# Fitting a minibinder to an Impact N-terminal domain

This site on an Impact N-terminal domain-containing protein from the Terrabacteria group posed a mixed chemical problem. Its hydrophobic side chains lay among amides and charges, so a binder had to cover greasy surface without leaving polar groups stripped of water and unpartnered. All structures and binding effects here were computed, not measured, and may be mistaken.

Target sequence: MLLNEFELTIKKSKFIGLLYKIDTEEDIKKILSDVKGKHPKAKHFPYAYILGSSAGKTDDKEPHNSAGMQIYNILNYNNLNSHLLIIIRYFGGTKLGASNLLRTYLEVAKNVTKKITN

Starting binder: MSHIEELELMVALLKFMKDPDRGWKKLVKMMGSPKKAKKFAEQYLKNFKQVFKDLVKEIKEDGKAGDKKIKKLIKEVKKELKELKEVIKAQ

The binder's first helix lay against target Tyr77 and Leu106, its second against target Lys57 and Tyr72, and its third ran from target Asn65 to Arg103. Each design added one mutation to the reference, the best design so far, and was compared with it.

## 1. M1R

M1R seemed to leave predicted affinity where it was. At the binder's N-terminus, Met1 had touched target Glu107 and Lys110, with a backbone hydrogen bond to the former. Arginine formed a salt bridge with Glu107 and hydrogen bonds to target Asn100 and Thr104, but approached target Arg103, whose like charge may have offset those gains. Met1 stayed.

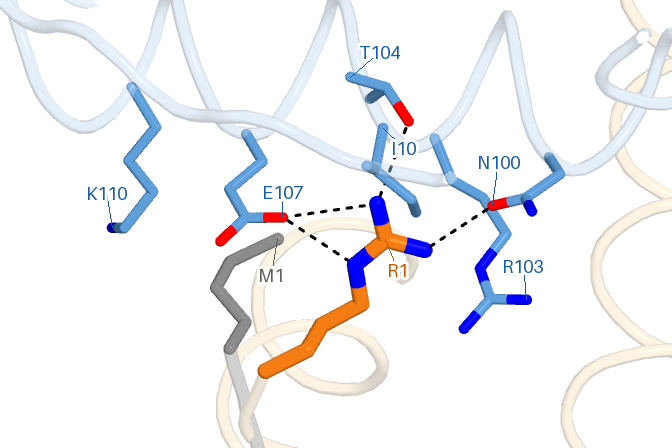
M1R, with the old side chain gray, the new one orange, and target residues including Arg103 and Glu107 blue. In every panel, a dashed line is a polar contact in that particular model; the text follows the consensus of the predictions, so the two can differ.

## 2. F16M

For F16M, predicted binding was far higher. In the binder's first helix, Phe16 had rested against target Asn76 and Tyr77; methionine kept both and reached target Asn73. Binder Arg22 and Lys29 also gained hydrogen bonds to the target backbone at Tyr77 and Ser53, respectively. A flexible chain may have fitted this surface better than a rigid ring. This design became the reference.

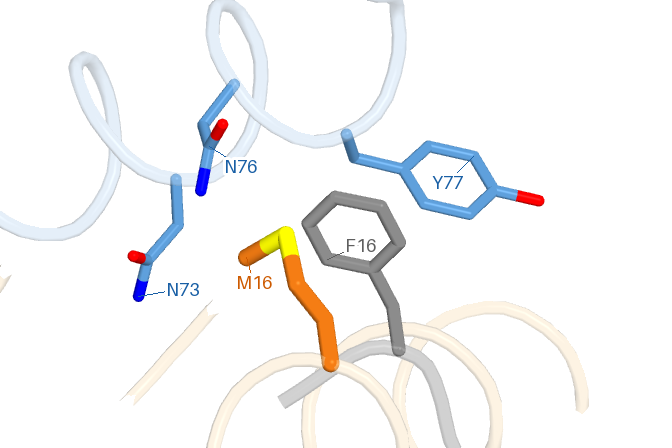
F16M beside target Asn73, Asn76 and Tyr77.

## 3. M16Y

The modelled interface after M16Y was plausibly less stable. Tyrosine hydrogen-bonded to target Asn76 but gave up target Asn73, and binder Lys29 lost its bond to target Ser53. A second aromatic residue had now fared worse than methionine, suggesting that shape mattered more here than added hydrogen bonds. Met16 was retained.

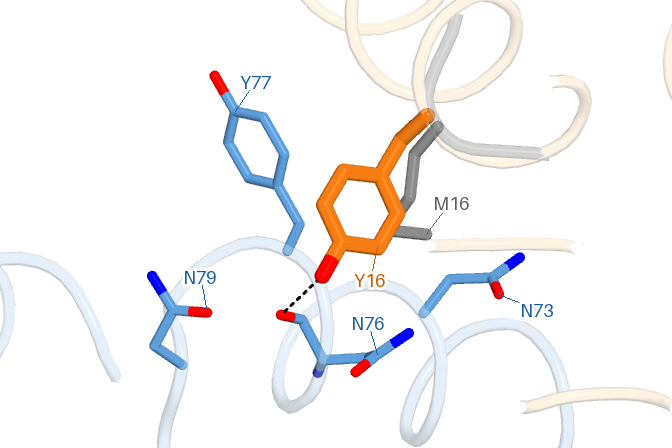
M16Y with target Asn73, Asn76, Tyr77 and Asn79.

## 4. R22L

With R22L, predicted binding stayed put. From a binder loop, Arg22 had hydrogen-bonded to the backbone of target Asn76 and Tyr77. Leucine's side chain could not do this, but the bond from its own backbone to Asn76 survived. The reference was unchanged.

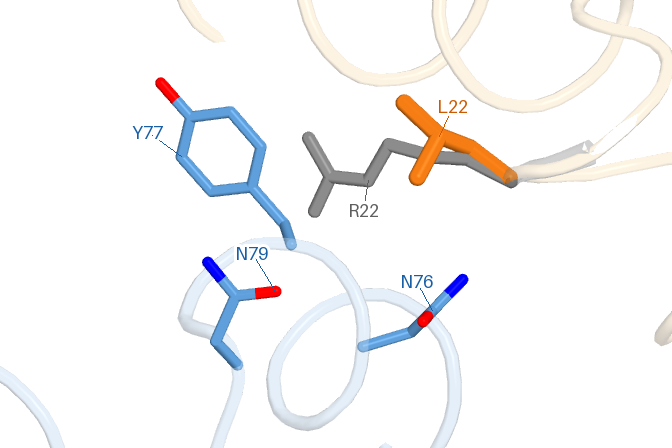
R22L near target Asn76, Tyr77 and Asn79.

## 5. R22I

Under R22I, the computed interaction was undisturbed. Isoleucine, which branches closer to the main chain than leucine, likewise kept only the backbone bond to target Asn76. Arginine's extra bonds may have been worth little because water competes for such partners. The mutation was not kept.

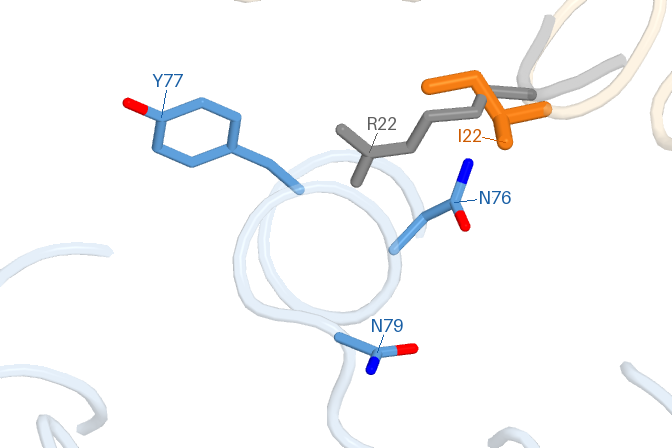
R22I near target Asn76, Tyr77 and Asn79.

## 6. R22K

R22K appeared to leave predicted affinity unchanged. Lysine preserved the positive charge and the bonds to target Asn76, while exchanging the bond to target Tyr77 for one to target Asn79. This rearrangement brought no evident advantage, and Arg22 remained.

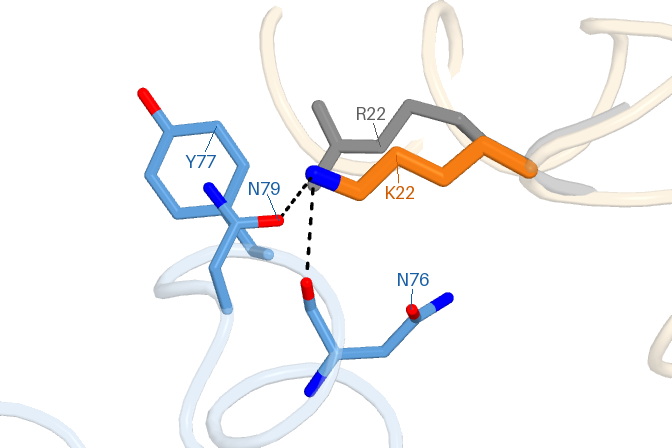
R22K near target Asn76, Tyr77 and Asn79.

## 7. M30V

For M30V, predicted binding was lower. In the second helix, valine still touched target Lys57 and Tyr72, as methionine had. Elsewhere, binder Lys29 lost its bond to target Ser53, and binder Phe40 lost contact with target His64. The shorter, branched side chain may have filled the space less well or suited the helix less. Met30 stayed.

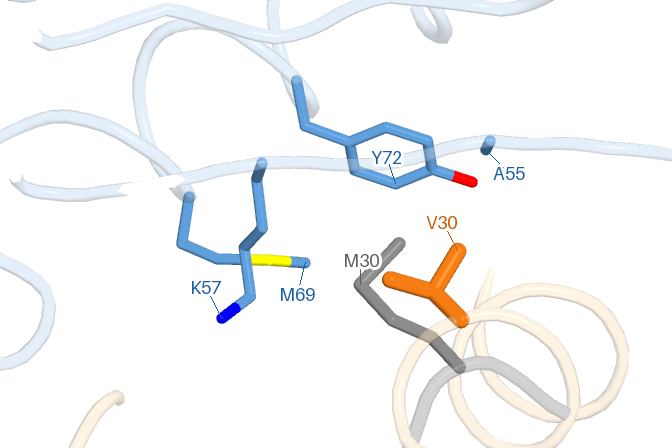
M30V with target Ala55, Lys57, Met69 and Tyr72.

## 8. R22S

The modelled interface after R22S was plausibly as stable as before. Even little serine kept the backbone bond to target Asn76 while dropping arginine's other bonds. That bond was common to every variant, suggesting that this position contributed mainly through its backbone. The reference stood.

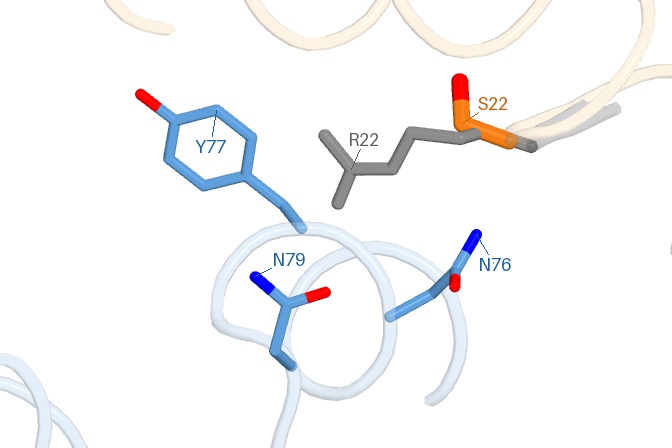
R22S near target Asn76, Tyr77 and Asn79.

## 9. E58W

With E58W, computed binding held level. Glu58, in the binder's third helix, had formed a salt bridge with target Arg103. Tryptophan instead lay against target Ser99, Asn100 and Arg103, and binder Met17 and Met30 gained contact with target Met69. Added packing may have compensated for the lost charge pair. Glu58 was retained.

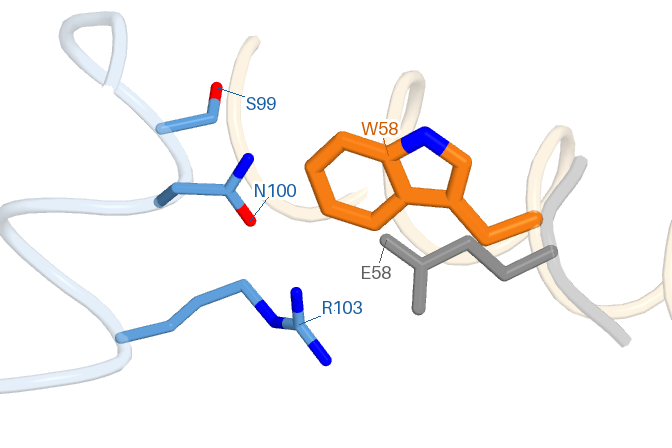
E58W beside target Ser99, Asn100 and Arg103.

## 10. M17H

Due to M17H, the predicted interaction was undermined. Met17, in the binder's first helix, had only grazed target Met69 and Asn73, and histidine made no consistent target contact. The same Lys29 and Phe40 contacts were lost from the binder as with M30V. A polar ring may have disturbed the binder's own packing, though the contacts did not establish this. Met17 stayed.

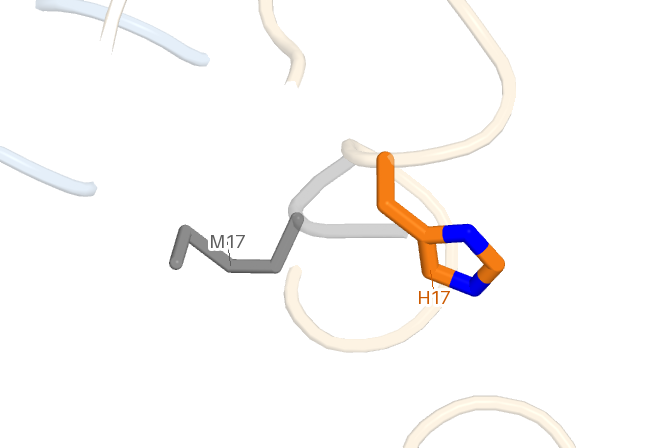
M17H, with the old binder overlaid on the new pose and no target residue close enough to draw.

## 11. L55G

L55G seemed to leave predicted affinity lower. Both leucine and glycine made only marginal contact with target Arg103, so the contacts did not explain the drop. Glycine makes a backbone more flexible and offers no side chain for packing, which may have weakened the third helix. Leu55 was kept.

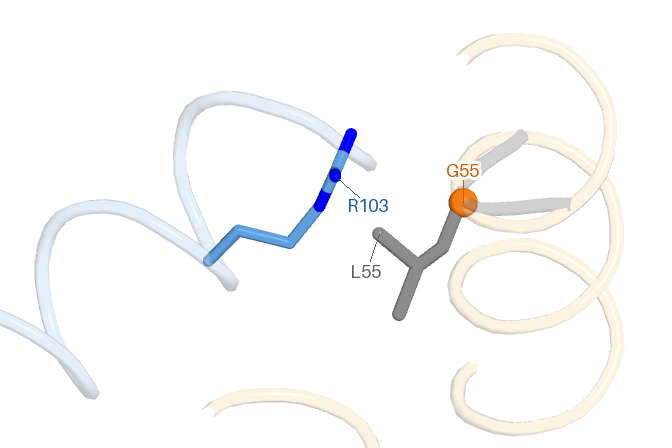
L55G near target Arg103.

## 12. F40E

For F40E, predicted binding was higher. In the binder's third helix, Phe40 had leaned on target Lys57, His64, Asn65 and Met69, a largely polar group. Glutamate still touched Lys57 and Met69, but added a salt bridge to Lys57 and hydrogen bonds to His64 and Asn65, probably satisfying groups that the ring had merely covered.

Binder Leu13 also gained contact with target Ile74, and binder Met17 and Leu27 with target Met69. Binder Lys29 lost its bond to target Ser53, so that loss alone was unlikely to explain the earlier declines. This design became the reference, carrying F16M with it.

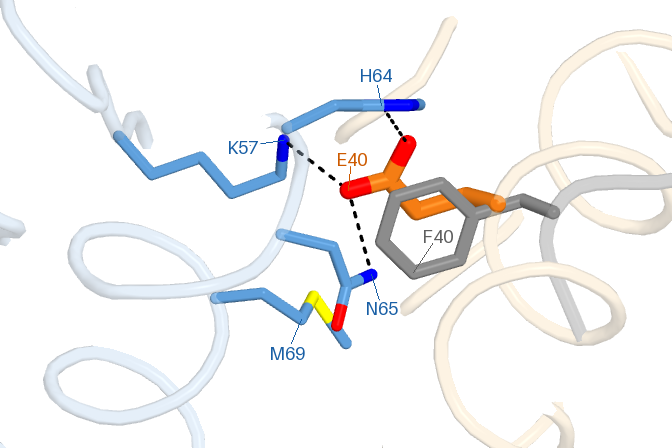
F40E among target Lys57, His64, Asn65 and Met69.

## 13. Q43E

The modelled interface after Q43E was plausibly just as stable. One helical turn from binder Glu40, glutamate touched target His64 and Asn65 as glutamine had, but found no salt bridge. Binder Asn47 lost a bond to the His64 backbone, while binder Tyr44 gained packing against target Asn73. Gln43 stayed.

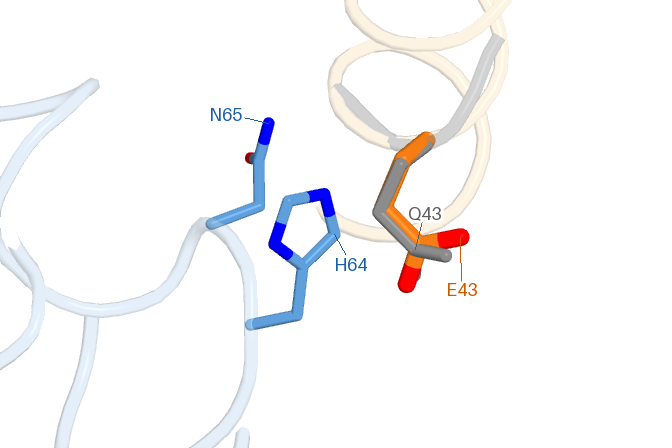
Q43E beside target His64 and Asn65.

## 14. L9I

With L9I, predicted binding stayed put. In the binder's first helix, Leu9 had touched target Lys110, and isoleucine additionally reached target Ile74 and Tyr77. Those extra hydrophobic contacts apparently added little, and Leu9 remained.

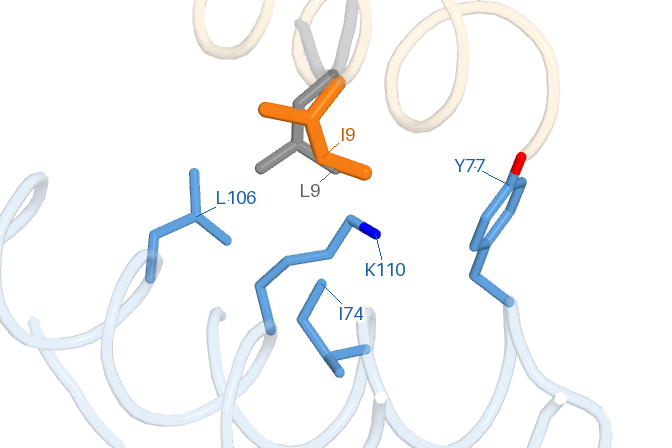
L9I with target Ile74, Tyr77, Leu106 and Lys110.

## 15. M16I

Under M16I, the computed interaction was undisturbed. Isoleucine kept contact with target Tyr77 but not target Asn73 or Asn76. Some packing on target Met69 also disappeared, while binder Arg22 gained a bond to the Asn76 backbone. Methionine's earlier advantage therefore probably owed more to removing the ring than to reaching Asn73. Met16 stayed.

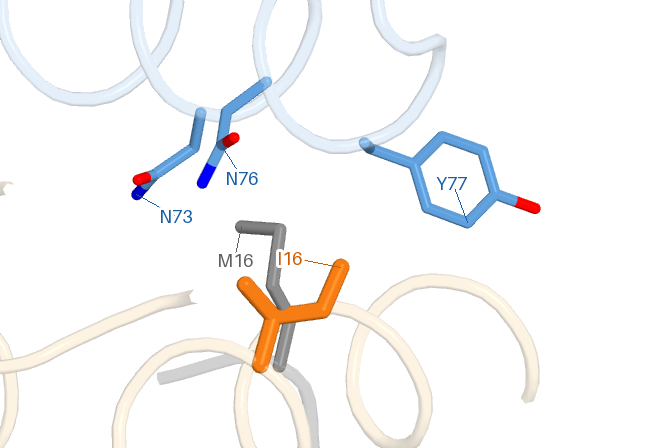
M16I beside target Asn73, Asn76 and Tyr77.

## 16. Y44F

Y44F seemed to leave predicted affinity where it was. In the binder's third helix, Tyr44 had touched target Asn65, Met69 and Gln70 and hydrogen-bonded to target Asn73. Phenylalanine kept only Gln70, while binder Leu9 reached target Leu106. The hydroxyl appeared dispensable, but the reference was unchanged.

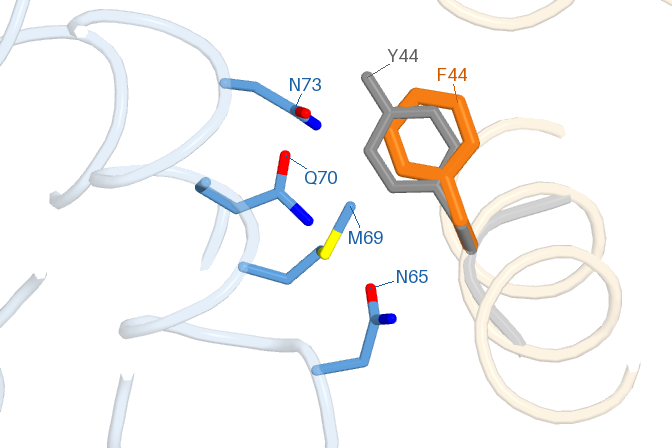
Y44F with target Asn65, Met69, Gln70 and Asn73.

## 17. L9V

For L9V, predicted binding was steady. Valine, one carbon smaller than leucine, maintained the contact with target Lys110, suggesting that this position tolerated several aliphatic shapes. Leu9 was retained.

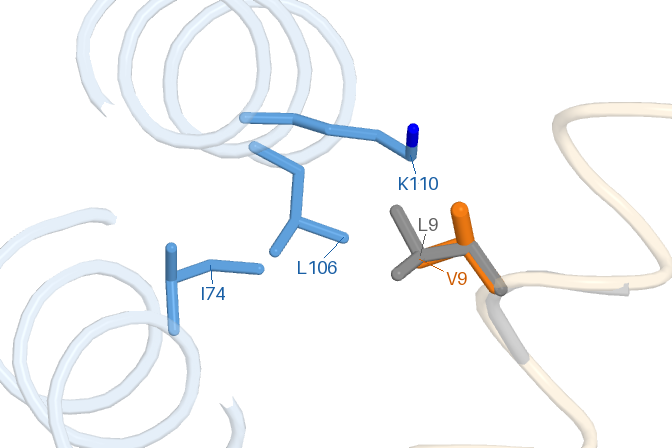
L9V with target Ile74, Leu106 and Lys110.

## What the target wanted

The best design combined F16M and F40E. Its predicted binding was far better than the starting binder's, and its interface was modelled with confidence.

Final binder: MSHIEELELMVALLKMMKDPDRGWKKLVKMMGSPKKAKKEAEQYLKNFKQVFKDLVKEIKEDGKAGDKKIKKLIKEVKKELKELKEVIKAQ

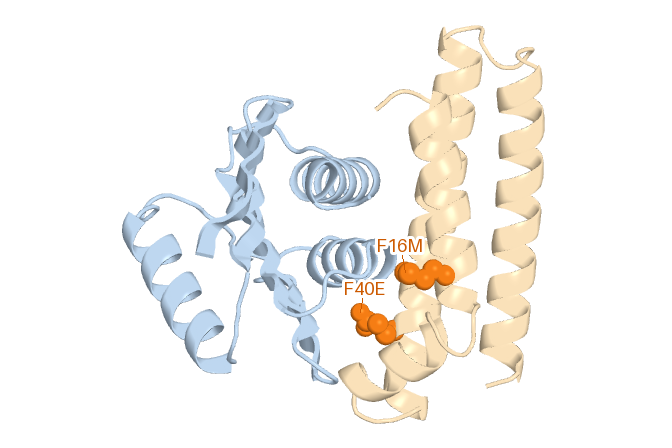
The final complex, with the target pale blue, the binder pale orange, and the F16M and F40E side chains as orange spheres.

The predictions favored a nonaromatic, hydrophobic side chain at binder position 16, methionine or isoleucine, against target Tyr77. At binder position 40 they favored glutamate, facing target Lys57, His64 and Asn65. Binder Met30, against target Lys57 and Tyr72, was preferred to valine. Binder Leu13, Phe48 and Val51 supplied further hydrophobic packing, and binder Glu6 paired with target Arg103, although none of these was varied.

Binder positions 1, 9, 22, 43, 44 and 58 tolerated the replacements tried, even when contacts came or went. The predictions argued against aromatic rings at binder position 16, histidine at 17 and glycine at 55, the last two despite how little the original residues touched the target at the time.